The target is rubrerythrin from Halanaerobium, with this sequence: MKERFSALEVFEMAKDIEIRGKKFYLKYAEGTENKELAEFFRKLASDEQDHYERFSNLAEQLKENQDEAEYLYDEEVSAYFKYLVDLSVFPEADSEDSKQALHSVEKALKLAIQAEKDSILFYREMCDYNEGKTIDAIKTLIGEEKQHFKDLTEYAKRYK

The starting design is an 88-residue minibinder: GLTPFERRLRAAADRVIAEQRAAQKQDYPPAGLIGVIPTEFHRALRAAEENPGSDDEIVAAFTDAVREFAREYRQMKTLEDIEAYLDQ

Co-folded model of the target and the binder:
Amino acid sequence: MKERFSALEVFEMAKDIEIRGKKFYLKYAEGTENKELAEFFRKLASDEQDHYERFSNLAEQLKENQDEAEYLYDEEVSAYFKYLVDLSVFPEADSEDSKQALHSVEKALKLAIQAEKDSILFYREMCDYNEGKTIDAIKTLIGEEKQHFKDLTEYAKRYK
Amino acid sequence: GLTPFERRLRAAADRVIAEQRAAQKQDYPPAGLIGVIPTEFHRALRAAEENPGSDDEIVAAFTDAVREFAREYRQMKTLEDIEAYLDQ
């Protein structure tokens, strides 16, 4: 049975995902000559910042409501999980994939669509570590990421 | 450091990540696995506490669970696929 205290590790991962998403969207918004795409990505970046803050607030509430710190937050296990996030959502800024995406709307949209899929699935897993109003909050966030997926896939049809 | 058991779980997760990357021909693993791996990692740790001496079976169950999700992830292409998965 899942334990409440393991949620802190997963919330930290969610915050990392949101920050990497924000950085991705802002980087491409600043680098693209397409004004409409830039505005779209800036809107997505703003949403990612809002999501980061909401995950941060949920994590703080979890820490404050524990009578005794029940951390499975083993530093080395947590370091491994953070490493997985670093490998997963977006390639490193100096990677070949990142450089190609800066010059290809199609590649940038493909990466964004995959990242939104990944966020949806990860946040669904987070529900298993939580209960009550926290699940409701996460489900609202999932709904917003599904809308991002829809908007991105619709936008991608314009560049086929 | 990581306990010997935790190192076995990490090695199993890393193996499935490598399989996923090869299957998708990508330089990085899909983030989808990053949700399942912590879930199954903690489930395995609890199982080991509750069932001393069953480490081999627990590592195998962990590996199978992560591998099954990786297969499902590769098959999800559309929002409808994702929603069908979420409804299960």
């Amino acid at each position: 049975m899942k334990e409440r205290f393991s949620a802190l590790e997963v919330f930290e991962m969610a915050k990392d995902i949101e920050i990497r998403g924000k950085k991705f969207y802002l980087k491409y918004a600043e680098g693209t000559e397409n004004k409409e795409l830039a505005e779209f990505f800036r809107k997505l970046a703003s949403d990612e910042q809002d999501h980061y803050e909401r995950f941060s607030n949920l994590a703080e509430q979890l820490k404050e409501n524990q009578d005794e710190a029940e951390y499975l937050y083993d530093e080395e296990v947590s370091a491994y999980f953070k490493y997985l996030v670093d490998l997963s959502v977006f390639p490193e800024a100096d990677s070949e994939d990142s450089k190609q995406a800066l010059h290809s709307v199609e590649k940038a949209l493909k990466l964004a669509i995959q990242a939104e899929k990944d966020s949806i699935l990860f946040y669904r897993e987070m529900c298993d570590y939580n209960e009550g109003k926290t699940i409701d909050a996460i489900k609202t966030l999932i709904g917003e990421e599904k809308q991002h997926f829809k908007d991105l896939t619709e936008y991608a049809k314009r560049y086929k | 450091g990581l306990t010997p058991f935790e190192r076995r779980l990490r090695a199993a997760a890393d193996r499935v990540i490598a399989e996923q990357r090869a299957a998708q021909k990508q330089d990085y693993p899909p983030a989808g696995l990053i949700g399942v791996i912590p879930t199954e990692f903690h489930r395995a740790l609890r199982a080991a506490e509750e069932n001393p001496g069953s480490d081999d079976e627990i590592v195998a169950a962990f590996t199978d669970a992560v591998r099954e999700f990786a297969r499902e992830y590769r098959q999800m292409k559309t929002l409808e696929d994702i929603e069908a998965y979420l409804d299960q």

The site is mostly helical. The binder's first helix lies against target Y80, and its second crosses a nonpolar patch around target M13, F81 and L84, reaching E125 and Y129. Its third and fourth helices, with the loop between them, meet target K117, L121, K146 and F149. All structures here are computed, and every statement about binding is a prediction from the modeled interface rather than a measurement. Each mutant carries a substitution in the binder and is compared with the parent, the best design so far.

Given M to E at position 76, the model expects greatly diminished binding. In the parent, this loop methionine rests against target K117 and L121 and hydrogen-bonds to K117 through its backbone. Glutamate keeps no steady contact, and binder Y73 also loses its backbone bond to K117. Even beside a lysine, a carboxylate seems a poor replacement for nonpolar packing.

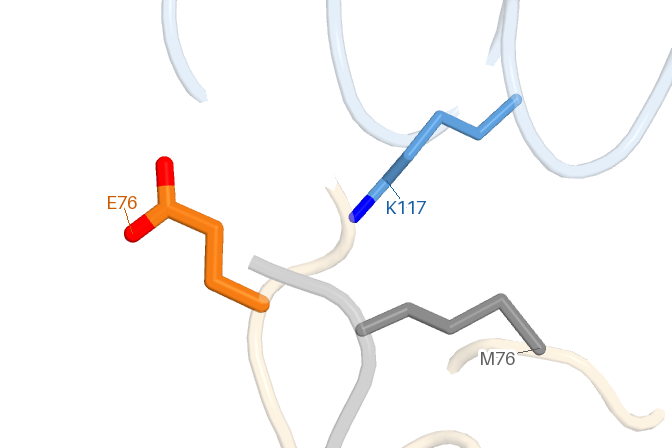
M to E at position 76 near target K117, with the old binder laid onto the new pose, the old side chain gray, the new one orange and the target residue blue. Dashes in these pictures mark polar contacts in a single prediction; a bond that most other predictions lack is treated as absent in the text.

T to M at position 78 is flagged for a large predicted loss of affinity. Both side chains only graze target F149, so direct contacts do not explain it. However, binder Y73 and M76 both lose their backbone hydrogen bonds to target K117, suggesting that the substitution unsettles this loop.

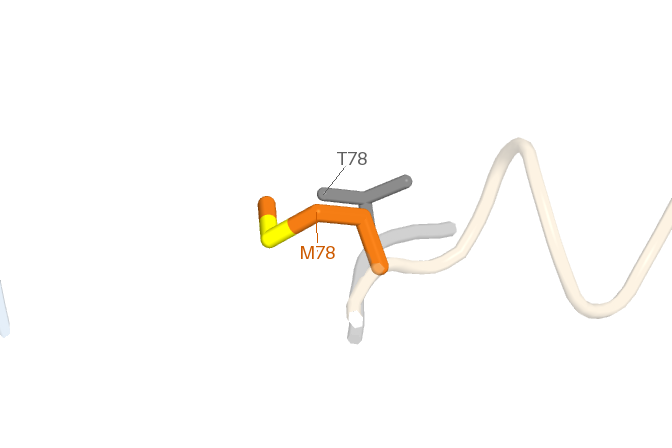
T to M at position 78, with no target residue close enough to be drawn.

R to M at position 46 leaves predicted affinity about as it is. The arginine, in the second helix, forms a salt bridge with target E3, whereas methionine finds no steady partner. The charge pair appears to contribute little, and the starting design remains the parent.

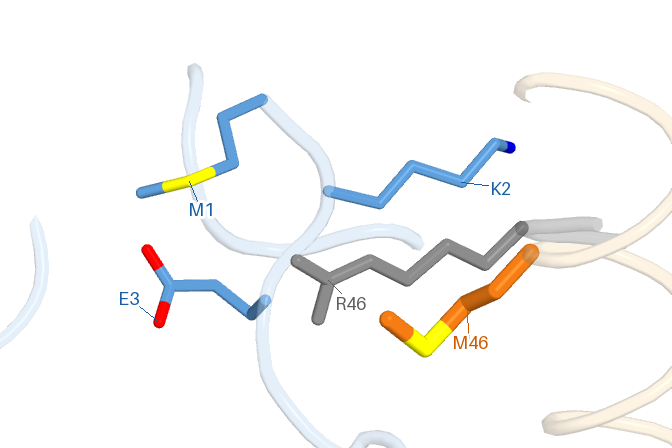
R to M at position 46, with target M1, K2 and E3.

With Q to R at position 26, the model expects essentially unaltered binding. The loop glutamine hydrogen-bonds to target Q114, and arginine gives up that bond without forming a lasting replacement. Such polar contacts can be worth little when water serves as an equally good partner.

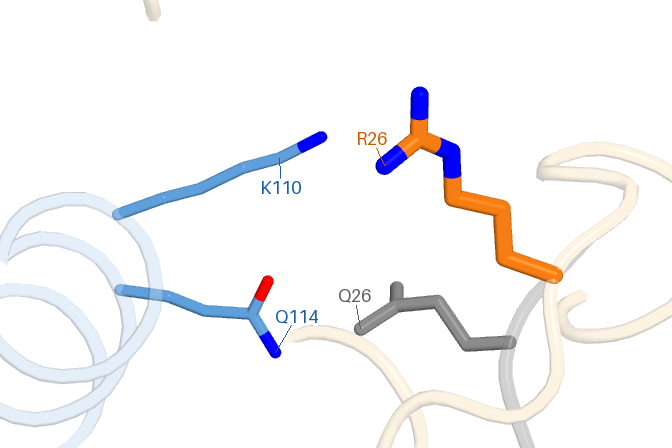
Q to R at position 26, with target K110 and Q114.

I to N at position 34 registers as probably neutral for predicted affinity. From the second helix, isoleucine touches target I17, L84, V85, S88 and F122, while the polar asparagine retains only L84. Shedding so much nonpolar contact would ordinarily be costly, and the contacts do not explain the tolerance.

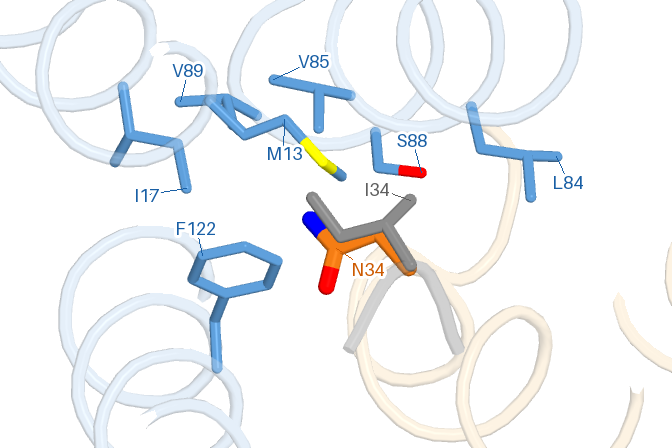
I to N at position 34, with target residues including I17, L84, V85, S88 and F122.

F to Y at position 69 makes little difference to modeled affinity. Phenylalanine in the third helix leans on target L121, which tyrosine merely brushes. The added hydroxyl finds no hydrogen bond on the target, and close packing from this position seems optional.

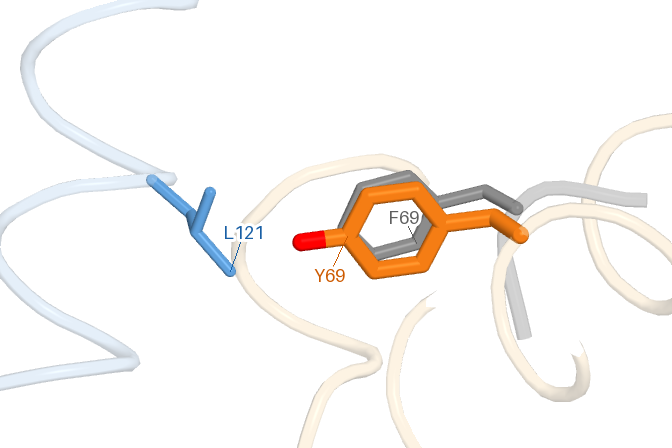
F to Y at position 69, with target L121.

Given Y to F at position 28, binding is expected to stay much the same. This loop ring keeps its contact with target L111 and, without the hydroxyl, also meets P91 and D97. Either aromatic residue appears acceptable, and the parent keeps its tyrosine.

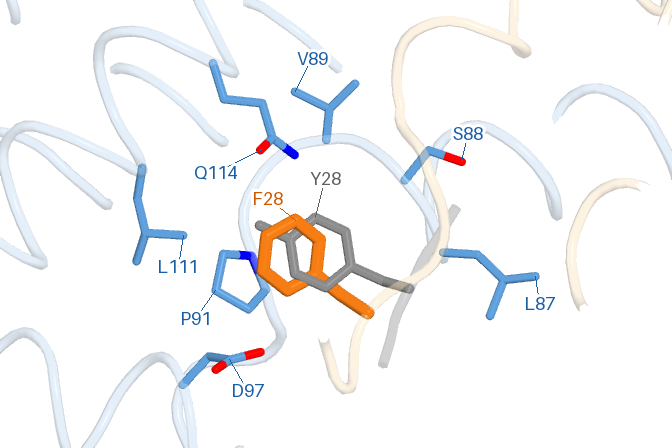
Y to F at position 28, with target residues including P91, D97 and L111.

For T to V at position 39, the prediction is no real change in affinity. Threonine in the second helix hydrogen-bonds to target E125 and Y129. Valine has a similar shape but no hydroxyl, and it simply packs against both residues. Filling the space may matter as much as forming the bonds.

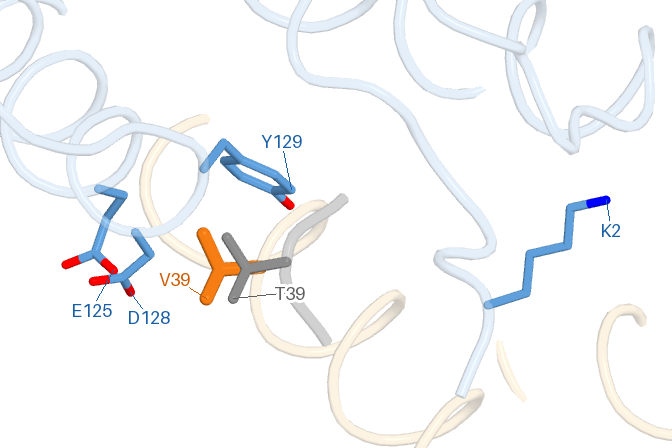
T to V at position 39, with target K2, E125, D128 and Y129.

R to Y at position 10 leaves predicted affinity roughly level. Both side chains lie against target Y80 from the first helix. Binder E6 and R7 gain salt bridges to target R4 and E76, respectively, while binder L2 and D14 lose packing, so the changes may cancel.

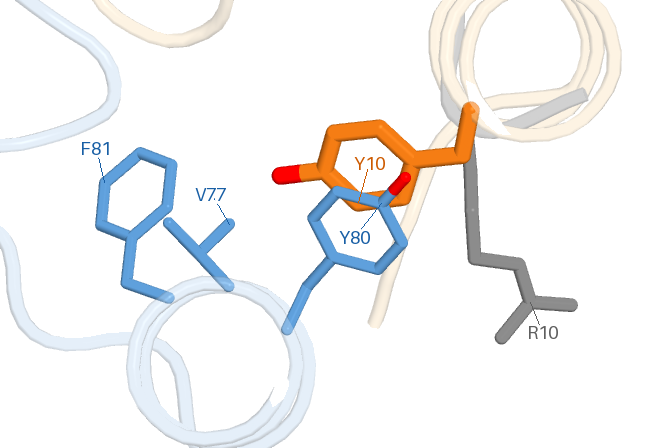
R to Y at position 10, with target V77, Y80 and F81.

With L to F at position 2, the model expects similar binding. Near the binder's N-terminus, phenylalanine preserves leucine's backbone hydrogen bond to target E76 and its packing on E76 and V77, and extends to Y80. Binder F41 meanwhile loses touch with V77, perhaps offsetting the larger ring's reach.

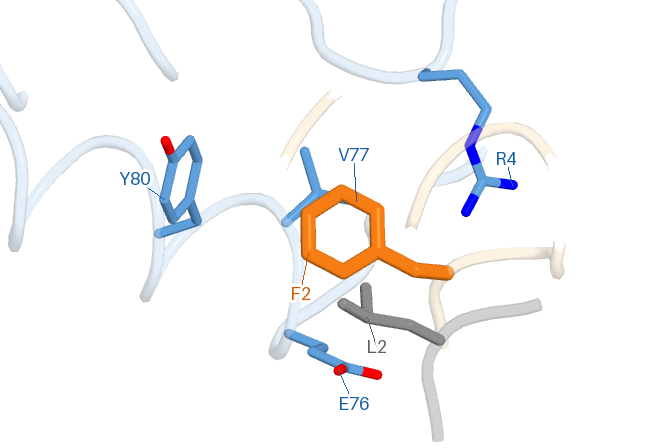
L to F at position 2, with target R4, E76, V77 and Y80.

P to N at position 30 is flagged for a predicted gain in affinity. The loop proline hardly reaches target S88, but asparagine settles against it, taking over from binder P29. Binder D27 also trades an unfavorable approach to target D97 for a salt bridge with K110. Removing proline's rigid ring may let the loop sit more comfortably. This mutant becomes the parent.

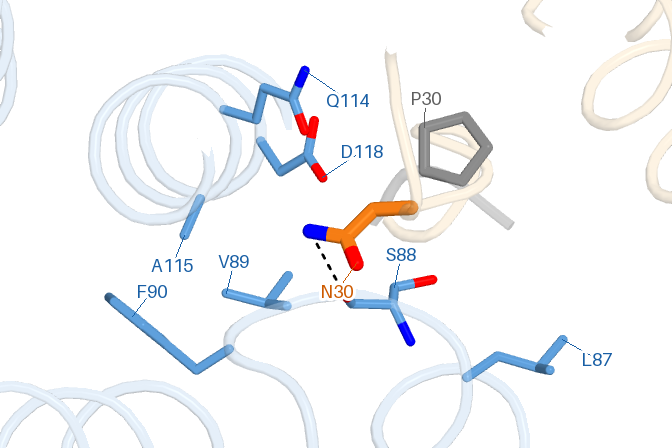
P to N at position 30, with target residues including L87, S88, Q114 and D118.

P to Y at position 38 improves predicted affinity. Proline in the second helix contacts target M13, F81 and L84, with a backbone hydrogen bond to Y129. Tyrosine gives up L84 and that bond, but spreads across E9, V10, M13, F81 and Y129 and hydrogen-bonds to E9. A large ring with a polar tip plausibly suits this nonpolar patch with an acidic rim. Although the salt bridge from binder D27 disappears, the mutant becomes the parent, carrying N30 and Y38.

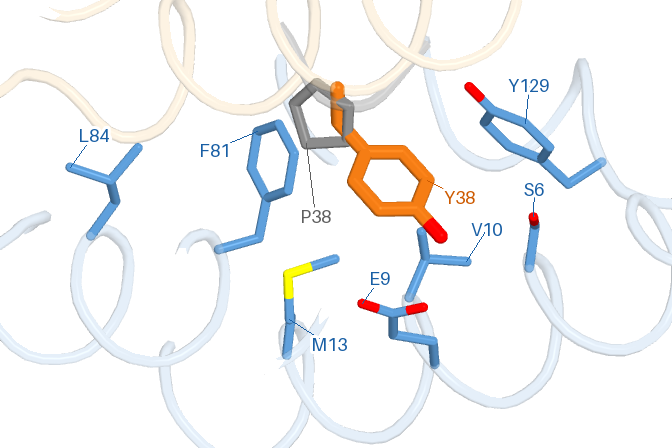
P to Y at position 38, with target residues including E9, V10, M13, F81 and Y129.

Given R to F at position 46, the model expects binding close to the parent's. The salt bridge with target E3 gives way to a glancing touch from the ring. As with methionine, losing the charge carries no evident cost, which suggests a permissive position.

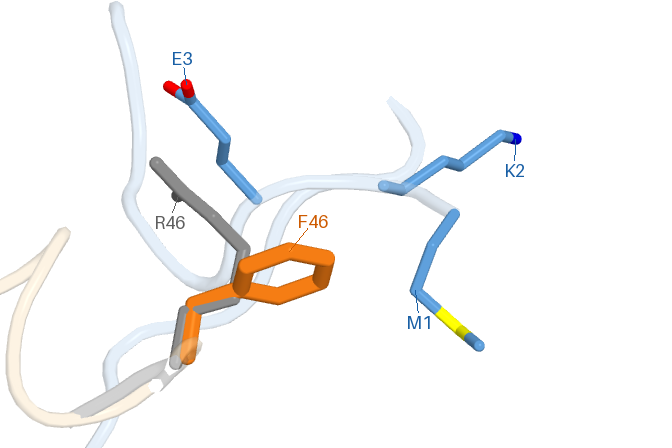
R to F at position 46, with target M1, K2 and E3.

L to I at position 79 comes out neutral for predicted affinity. In the fourth helix, leucine lies against target K146 and F149, and isoleucine adds K150. Both isomers offer similar nonpolar surface to the ring and the lysine stems, which may be why they are interchangeable.

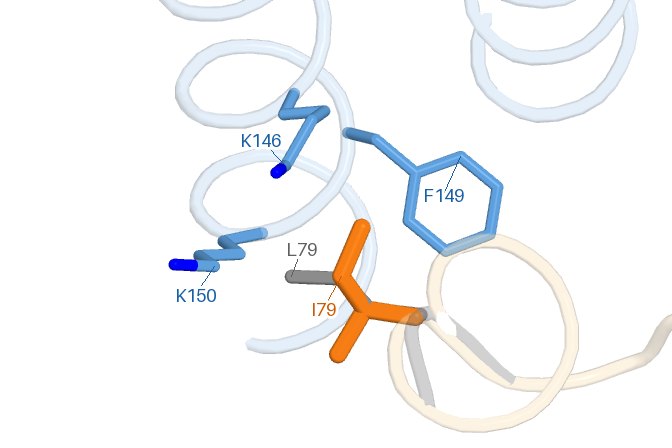
L to I at position 79, with target K146, F149 and K150.

P to V at position 29 leaves modeled affinity about where it is. The loop proline touches target L87 and S88. Valine keeps L87 and forms a backbone-to-backbone hydrogen bond with it, but loses S88, and binder Y28 slips off target F90. Replacing a proline evidently does not always bring a predicted gain.

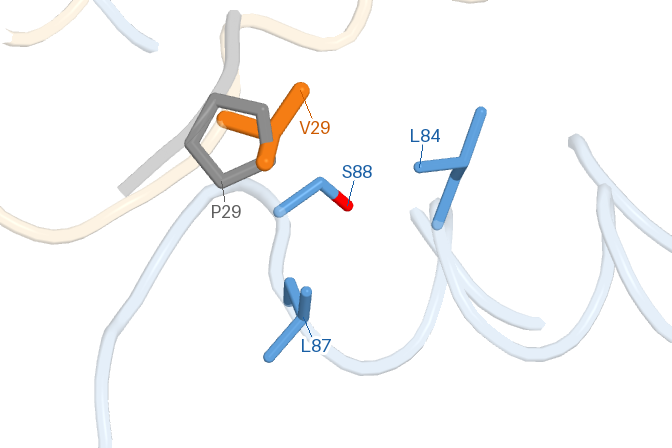
P to V at position 29, with target L84, L87 and S88.

With D to T at position 14, expected binding is essentially unchanged. Aspartate in the first helix both packs against target Y80 and hydrogen-bonds to it, whereas threonine scarcely touches it. That bond seems dispensable, perhaps because binder R10 and A13 still cover the ring.

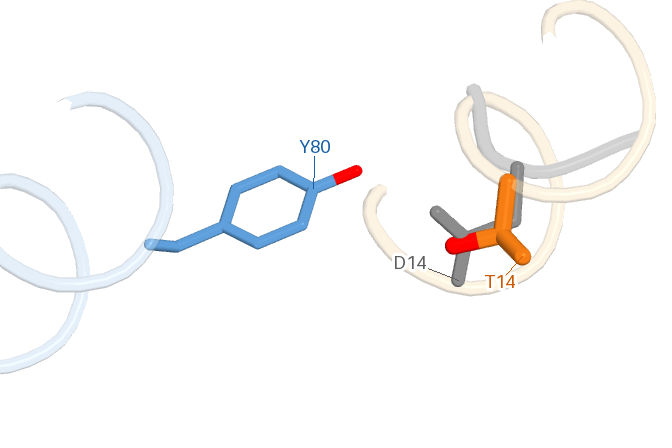
D to T at position 14, with target Y80.

For I to V at position 37, the model signals no appreciable shift in affinity. Both branched side chains rest on target F81 from the second helix. The shorter valine preserves that contact, so isoleucine's extra carbon appears unnecessary.

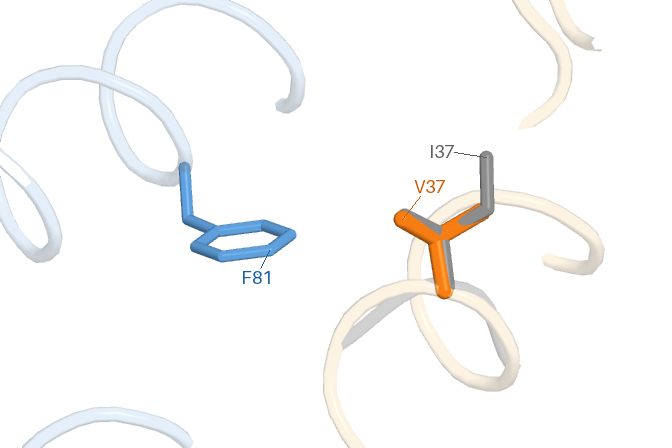
I to V at position 37, with target F81.

A to K at position 31 weakens predicted affinity. Alanine, at the start of the second helix, touches only target D118. Lysine also reaches I17, S88, A115 and S119, hydrogen-bonding to S119 and the backbone of A115, while binder Y28 loses target V89 and F90. Burying a long, charged side chain and disturbing the adjacent loop may cost more than the new contacts return. The parent keeps alanine.

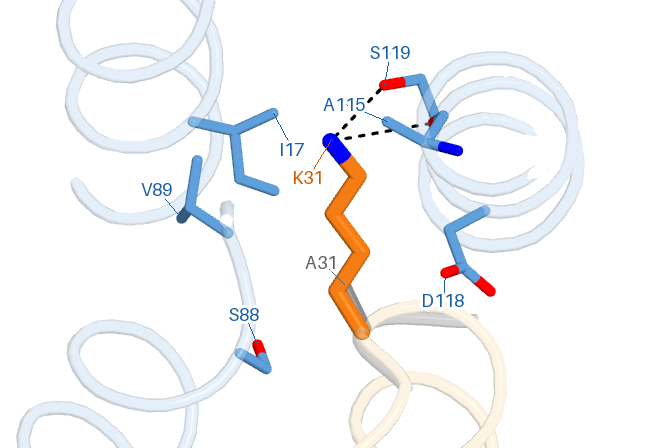
A to K at position 31, with target I17, S88, V89, A115, D118 and S119.

The best design overall combines P to N at position 30 with P to Y at position 38. Its modeled interface is confident, and it is predicted to bind far better than the starting design: GLTPFERRLRAAADRVIAEQRAAQKQDYPNAGLIGVIYTEFHRALRAAEENPGSDDEIVAAFTDAVREFAREYRQMKTLEDIEAYLDQ

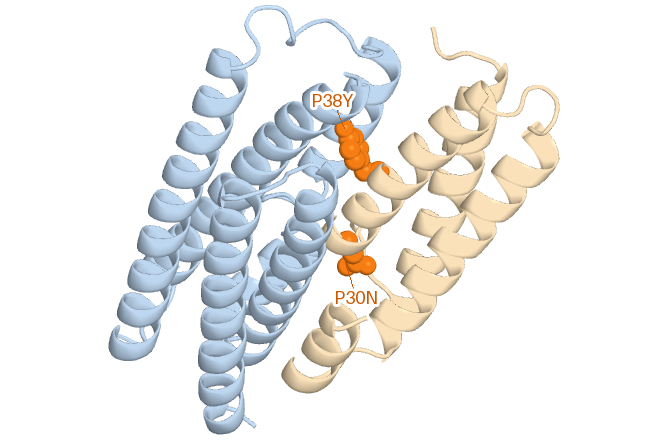
The final complex, with the target pale blue, the binder pale orange and the side chains that differ from the start as orange spheres.

For this target, the predictions favor tyrosine at binder position 38, covering the patch around target M13 and F81 while hydrogen-bonding to E9. They prefer asparagine to proline at 30, possibly for loop shape, since it has no steady target contact in the final model. They also favor keeping methionine at 76, against target K117 and L121, and threonine at 78. Both large predicted losses involve that loop and break the backbone bond from binder Y73 to target K117. Binder Y73, F41, I82 and L86 supply further aromatic and aliphatic packing, though their importance is untested.

The models tolerate either aromatic tried at binder position 28 and either branched nonpolar residue tried at 37 and 79. They place little weight on the polar side-chain bonds from 14, 26, 39 and 46. What they advise against is glutamate at 76, the longer methionine at 78, and lysine in place of the small alanine at 31, where more contact comes with weaker predicted binding.